The target was archaeal translation initiation factor 1A.

Target sequence: MTTNFKKKKPKNFKKNKTFDPTQPIRLRLPRTGELLGVVDQRLGFGKTRVICSDKKIRVCRVPGKLRRSVSAYEGTFCIVKPWEVQSDEKGDVIYTYTRHQAALMQTKGYLKELES

Starting minibinder: MSREEFLRLIDEFLEKYPGQVAMNIANYLEELLQEGESPREAVREVRRKMVNGGEEEMRFFEERVLN

Structure prediction before any mutation:
Amino acid sequence: MTTNFKKKKPKNFKKNKTFDPTQPIRLRLPRTGELLGVVDQRLGFGKTRVICSDKKIRVCRVPGKLRRSVSAYEGTFCIVKPWEVQSDEKGDVIYTYTRHQAALMQTKGYLKELES
Amino acid sequence: MSREEFLRLIDEFLEKYPGQVAMNIANYLEELLQEGESPREAVREVRRKMVNGGEEEMRFFEERVLN
């Protein structure tokens, strides 16, 4: 069984984006409506409990691509988008930081909101 | 190569190549792993997109992951 892979029509027309390792890493920061978080506990069934920067704890869905391949260990930093319904209790994990990104976030003081 | 073995290889790499270029390479490789790419796919992708430097550092992975 062979998938019919086509190289054309990537969803994102900014293809051919380059990677310049001599430039500083650009950190993805939360936008309006998004929160920083730290994974507190993995709950199974594609769910994780996240302590968020607004001091609320949310049960969050983890997208399939992040779930299988992410070392989303307890202590992993992430970005959460709260749901519109039950926004204080539920959300989606939309981004996870690498170890190196988290270290840089810490150095720049962006994780102060998660420190109490 | 398993993801666990590859993460150890990244740690070894950073011990051999201190500095921002190596750190940025390691970071991009880990981003690709988090997105679901295998170690081989990640190494090929980084090499394909890389510009302006890092070729010597990247050879470390090409030799050990791609053969």

All structures and binding effects here are model predictions, and experiments might show otherwise.

## Candidate 1

Binder helix 2 took Ile25 to Val, Asn27 to Lys and Glu31 to Asn. Ile25 had touched target Phe19, while Asn27 and Glu31 had hydrogen-bonded to target Thr98 and Gln101, respectively. With these applied, predicted binding was greatly reduced, and the starting design remained the template. No reliable complex emerged; disrupted hydrogen bonds and weaker packing were both plausible causes.

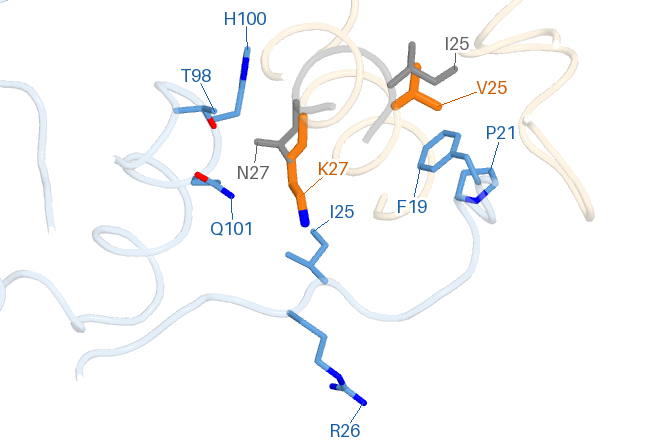
Asn27 to Lys and Ile25 to Val near target Phe19, Thr98 and His100, with old side chains gray, new ones orange and target residues blue. Here and below, any dashes link polar atoms that lie close in one sampled model; only those that persist from model to model count as bonds in the text.

## Candidate 2

The binder substitutions were Gln20 to Glu, Leu33 to Trp and Lys49 to Gln. Gln20 and Leu33 had only grazed the target, whereas Lys49 had rested on target Thr18 and shared a backbone hydrogen bond with Phe19. The set seemed to help predicted binding and became the template.

Gln49 kept that bond and lay against target Lys17, Thr18 and Phe19, while Glu20 and Trp33 made little contact. Removing a positive charge beside a lysine-rich target loop may have helped, though no substitution was tested alone.

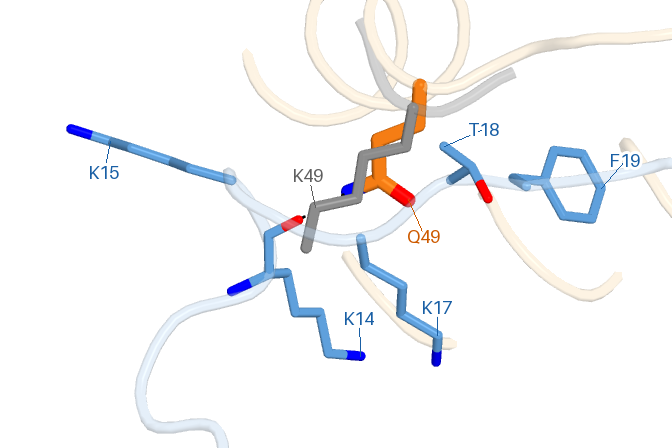
Lys49 to Gln beside target Lys17, Thr18 and Phe19.

## Candidate 3

The binder took Glu45 to Gln and Arg48 to Trp in helix 3, and Met50 to Leu just beyond it. Glu45 had brushed target Lys15, Arg48 had hydrogen-bonded to that residue's backbone, and Met50 had touched target Phe19 and Pro21. In this model, the binder appeared far worse at binding, and the template stood. No trustworthy placement was found. Losing arginine's reach or methionine's flexible fit may have loosened the hold on the target loop.

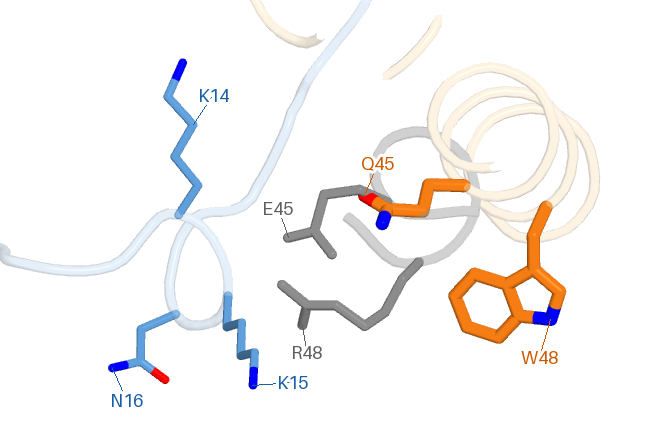
Arg48 to Trp and Glu45 to Gln, overlaid on the template's pose near target Lys14, Lys15 and Asn16.

## Candidate 4

Glu31 to Pro and Leu32 to Phe altered neighbors in binder helix 2. Glu31 had touched target Thr98 and hydrogen-bonded to Gln101; Leu32 had no stable target contact. The pair severely compromised predicted affinity and was dropped. The binding geometry was uncertain, but proline, which lacks a backbone amide hydrogen, could have distorted this central helix.

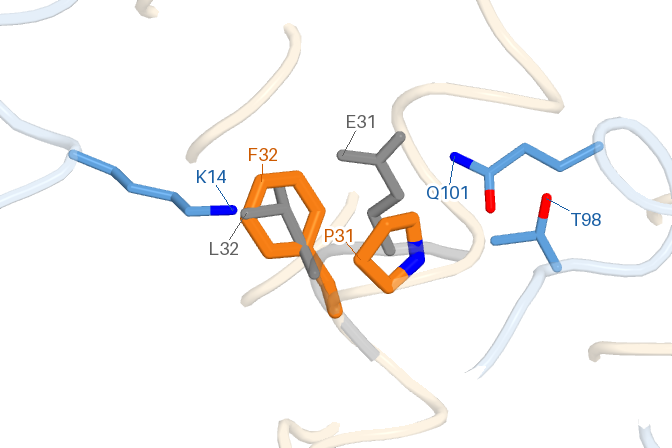
Glu31 to Pro and Leu32 to Phe, overlaid on the template's pose near target Thr98 and Gln101.

## Candidate 5

Gln49 to Asn, Val51 to Ile and Asn52 to Lys changed the end of binder helix 3 and its following loop. The old residues had lined target Lys17 through Asp20, with Asn52 hydrogen-bonding to Asp20. With these applied, binding was predicted to fall sharply, so none was kept.

The backbone bonds to target Phe19 survived, and Ile51 matched valine's contacts. However, Asn49 no longer packed against target Thr18 or Phe19, and Lys52 touched Asp20 without a hydrogen bond or salt bridge. Those losses probably mattered.

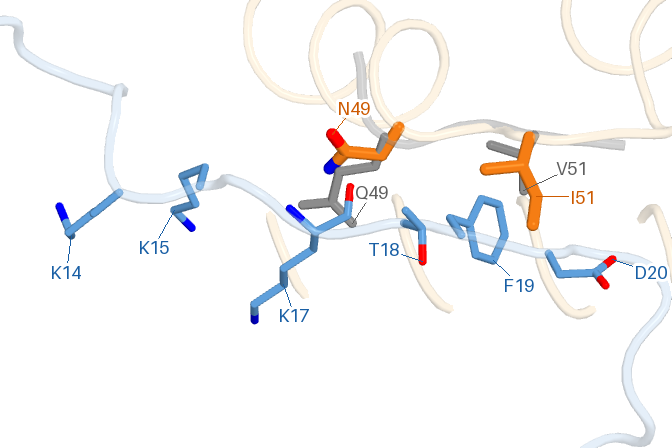
Gln49 to Asn and Val51 to Ile along target Lys17 through Asp20.

## Candidate 6

Binder helix 2 took Tyr28 to Met and Trp33 to Val. Tyr28 had leaned on target Phe19, and Trp33 had no persistent partner on the target. The pair seemed to hurt predicted binding and was set aside. Met28 still reached Phe19 and Val33 remained unengaged, so the contacts explained little. An aromatic ring may suit Phe19 better than methionine does here.

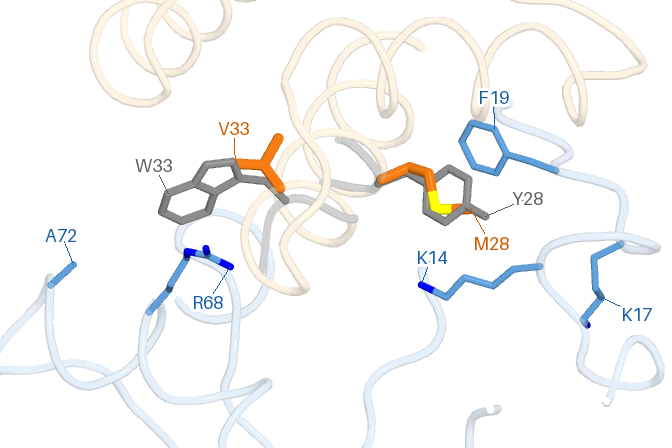
Tyr28 to Met and Trp33 to Val, with target Phe19, Arg68 and Ala72.

## Candidate 7

Asp11 to Gln, Leu32 to Met and Val46 to Glu fell in separate binder helices. Asp11 had formed a salt bridge with target Arg99, Val46 had touched target Phe19, and Leu32 had no regular contact. The modelled binder came out far worse at binding, leaving the template unchanged. No dependable complex was available to inspect, but glutamine cannot form that salt bridge, and a charge beside the Phe19 ring was probably costly.

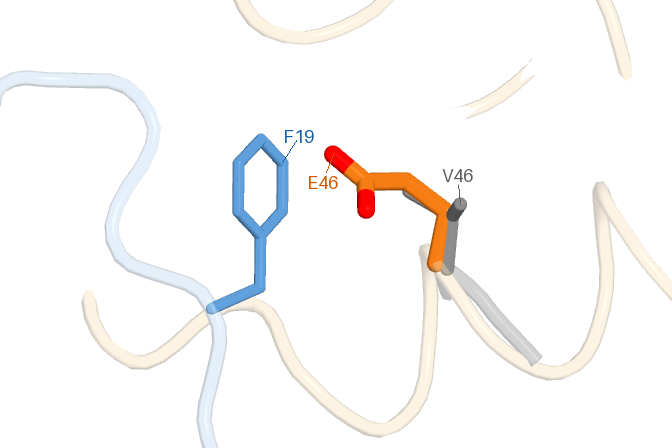
Val46 to Glu, overlaid on the template's pose beside target Phe19.

## Candidate 8

Pro18 to Glu changed a binder loop residue with no lasting target contact, and Gln34 to Leu changed a helix 2 residue that had touched target Thr98. The pair boosted predicted affinity and became the template.

Leu34 lay against target Ser69, Tyr73 and Thr98, while Glu18 stayed unengaged. Broader nonpolar packing probably outweighed the loss of binder Glu31's hydrogen bond to target Gln101, although an indirect effect of Glu18 remained possible.

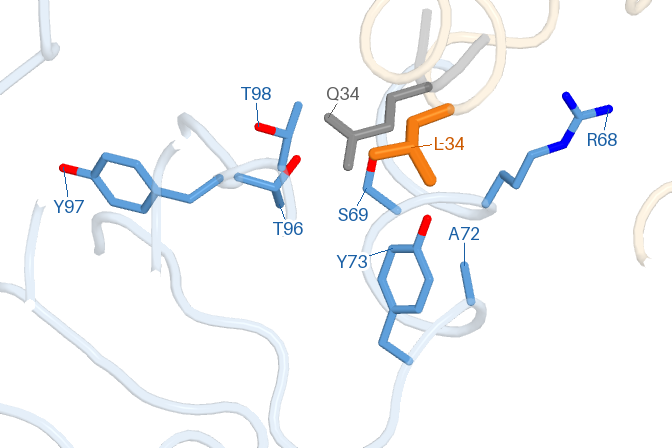
Gln34 to Leu among target Ser69, Tyr73 and Thr98.

## Candidate 9

The binder took Met23 to Phe in helix 2, Glu45 to Ile in helix 3 and Val51 to Ile in the next loop. Met23 had touched target His100, Glu45 had no consistent contact, and Val51 had met target Asp20 and the Phe19 backbone. With these applied, predicted binding was enhanced, and all three entered the template.

Phe23 reached target Ile25 as well as His100, Ile51 added target Thr18, and Ile45 stayed off the interface. The larger hydrophobic side chains at 23 and 51 may have filled space better, but their shares could not be separated.

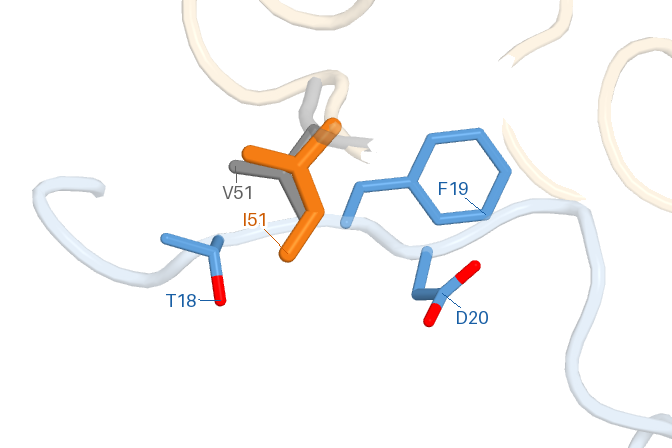
Val51 to Ile beside target Thr18, Phe19 and Asp20.

## Candidate 10

Binder helix 2 took Asn24 to Glu, Ala26 to Pro and Leu32 to Phe. Asn24 had hydrogen-bonded to the backbone of target Pro21 and Gln23, Ala26 had touched target His100, and Leu32 had been unengaged. The set seemed to hurt predicted binding badly and was discarded. The model could not settle on a complex. Glutamate cannot donate hydrogen bonds as asparagine does, and proline may have bent the helix.

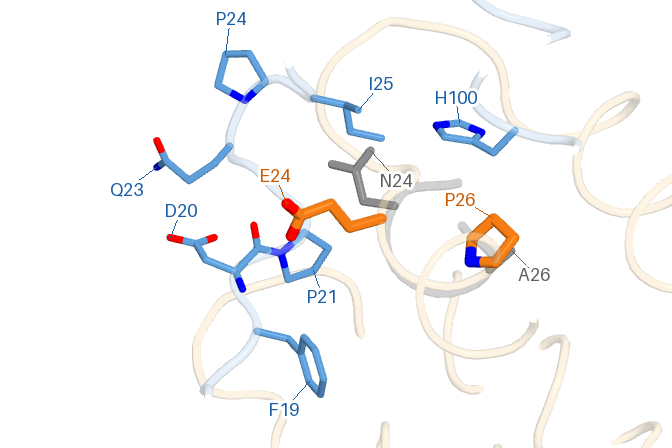
Asn24 to Glu and Ala26 to Pro near target Pro21, Gln23 and His100.

## Candidate 11

The binder substitutions were Glu30 to Trp in helix 2 and Gly36 to Glu in the following loop. Glu30 had formed a salt bridge with target Arg99 and hydrogen bonds to Tyr73, His100 and the Arg99 backbone; Gly36 had grazed target Arg68. In this model, the pair left the binder much worse at binding and was not kept.

The binder shifted, with Trp30 meeting target Thr98 and the Thr96 backbone, and Glu36 meeting Lys65. Losing the carboxylate's network at position 30 was the likeliest cause.

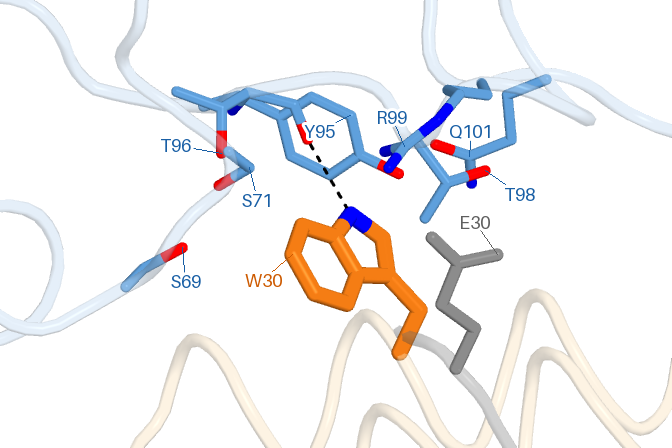
Glu30 to Trp near target Thr96, Thr98 and Arg99.

## Candidate 12

Ile25 to Trp, Trp33 to Glu and Glu35 to Gln all lay in binder helix 2. Ile25 had touched target Phe19 and Pro21, Trp33 by now rested on target Arg68 and Ala72, and Glu35 had skimmed target Lys65. The set heavily compromised predicted affinity, so the template stayed.

Glu33 exchanged its packing for a salt bridge with target Arg68. Trp25 kept the same partners, but binder Glu20, Asn24 and Leu34 each lost packing. Extra bulk at 25 may have unsettled the fit, and the salt bridge evidently did not compensate.

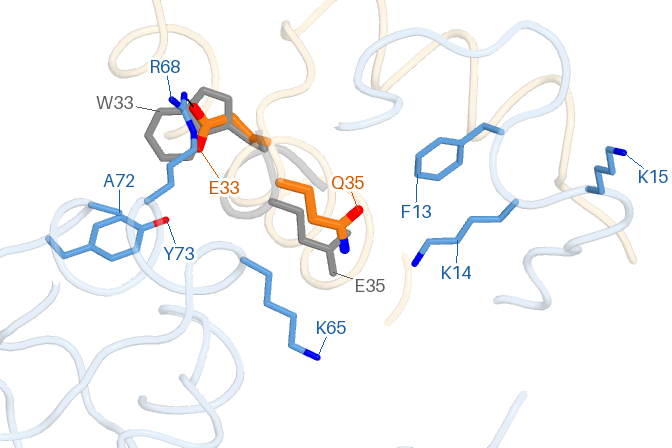
Trp33 to Glu and Glu35 to Gln near target Lys65, Arg68 and Ala72.

## Candidate 13

The binder took Arg3 to Leu, Ile25 to Val and Glu30 to Ala. Arg3, in helix 1, had hydrogen-bonded to the target Ala72 backbone, Ile25 had covered target Phe19 and Pro21, and Glu30 had linked target Tyr73, Arg99 and His100. With these applied, expected binding dropped steeply, and none was retained. No credible pose resulted. Alanine's inability to replace Glu30's polar bonds probably contributed, though every substitution put a contact at risk.

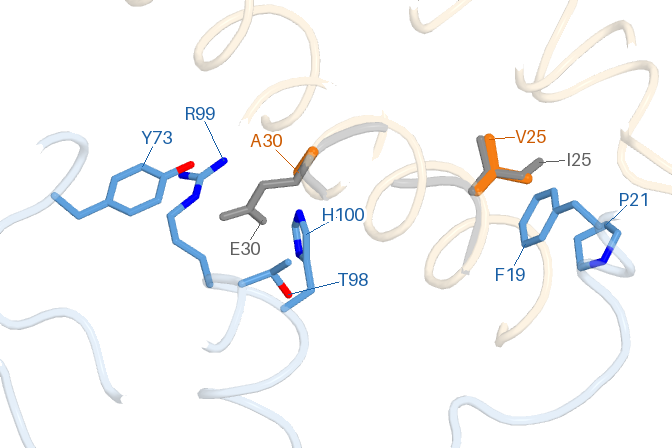
Glu30 to Ala and Ile25 to Val, overlaid on the template's pose near target Phe19, Tyr73 and Arg99.

## Candidate 14

Gln49 to Ile and Ile51 to Ala replaced the binder residues that bonded backbone to backbone with target Phe19. Between them, they had also touched target Lys17, Thr18 and Asp20. The pair seemed very damaging to predicted binding and was dropped. The binder could not be placed reliably, which suggested that this backbone pairing needs support from well-fitting side chains.

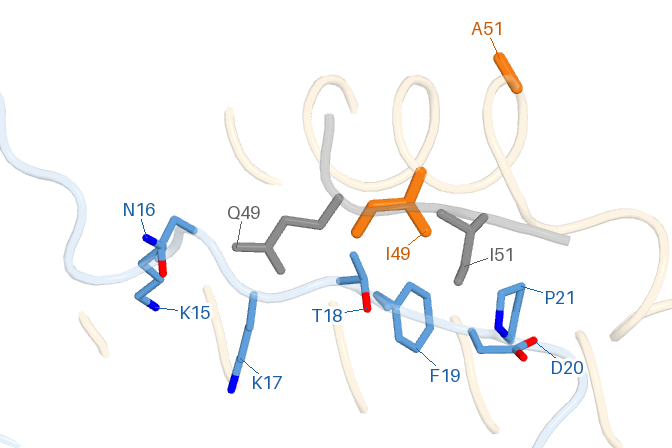
Gln49 to Ile and Ile51 to Ala, overlaid on the template's pose along target Lys17 through Asp20.

## Candidate 15

The binder took Glu30 to His and Gly36 to Tyr. Glu30 had held target Tyr73, Arg99 and His100, while Gly36 had just reached target Arg68. In this model, binding appeared far poorer, and the template was retained. His30 touched only target Thr98, Tyr36 found no stable partner, and binder Arg3 and Leu7 lost target Ala72 and Tyr73. As with tryptophan and alanine at 30, the missing carboxylate was the probable cause.

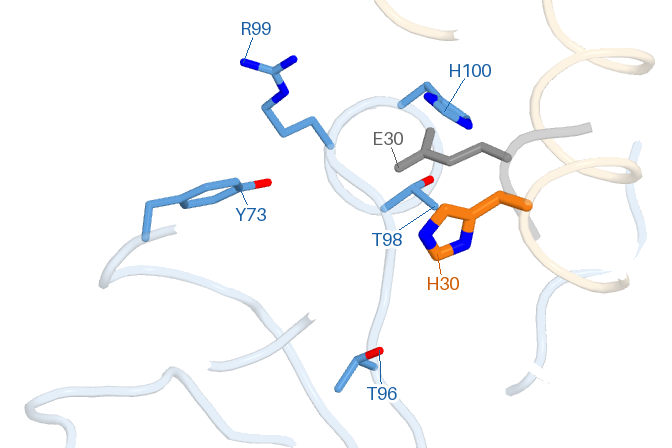
Glu30 to His among target Tyr73, Thr98, Arg99 and His100.

## Candidate 16

Leu7 to Ile in binder helix 1 came with Leu34 to Phe in helix 2. Both leucines had touched target Tyr73, and Leu34 had also met Arg68, Ser69 and Thr98. The pair compromised predicted affinity and was not adopted. Ile7 lost Tyr73 and only brushed target Arg99, Phe34 traded target Arg68 for Ala72, and binder Glu31 lost target Thr98. Leucine's shape may fit better at one or both positions.

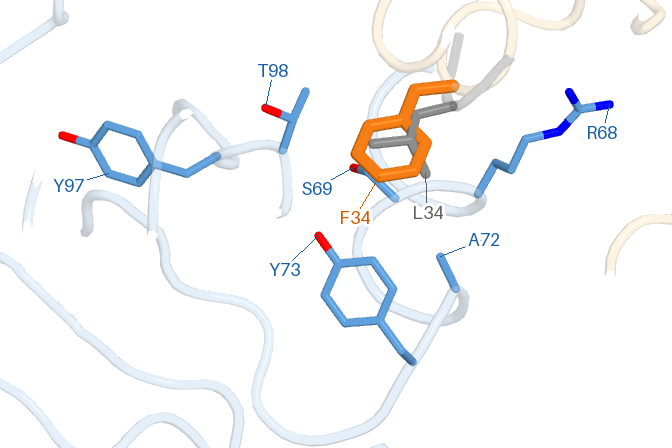
Leu34 to Phe among target Ser69, Ala72, Tyr73 and Thr98.

## The resulting design and the target's preferences

Candidate 9 was the best design, with a confidently modelled interface and far better predicted binding than the start. It carried Pro18 to Glu, Gln20 to Glu, Met23 to Phe, Leu33 to Trp, Gln34 to Leu, Glu45 to Ile, Lys49 to Gln and Val51 to Ile.

Final sequence: MSREEFLRLIDEFLEKYEGEVAFNIANYLEELWLEGESPREAVRIVRRQMINGGEEEMRFFEERVLN

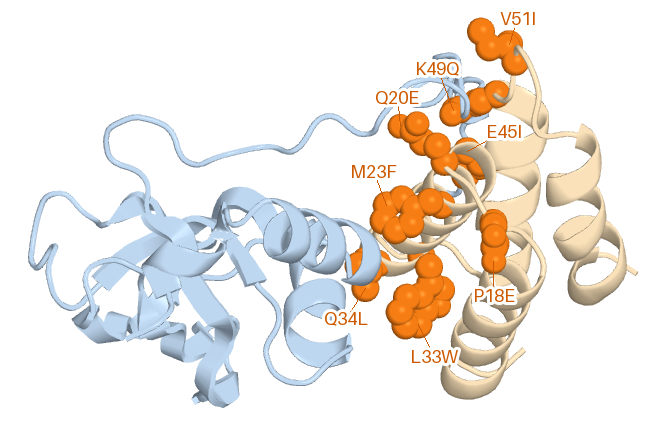
The final complex, with the target pale blue, the binder pale orange and side chains that differ from the start as orange spheres.

The predictions favored a binder that held two target regions, although grouped substitutions left each single-position preference an inference. Along the target loop from Lys17 to Ile25, they favored surrounding Phe19 with hydrophobic or aromatic side chains: binder Ile25, Tyr28, Val46 and Met50. Binder Gln49 and Ile51 paired with that loop's backbone while packing alongside it, and the amides of Asn24 and Asn52 supplied hydrogen bonds.

Around target Tyr73 and Thr98 through Gln101, the clearest preference was for glutamate at binder position 30, with binder Asp11 also pairing with target Arg99, and binder Asn27 and Glu31 adding hydrogen bonds. Nonpolar packing bordered this network, from leucines at binder positions 7 and 34 and aromatic rings at 23 and 33.

The predictions disfavored candidates that replaced binder Glu30, put proline in helix 2, introduced charge at position 46, resized binder Ile25, or disturbed the hydrogen-bonding asparagines and Gln49.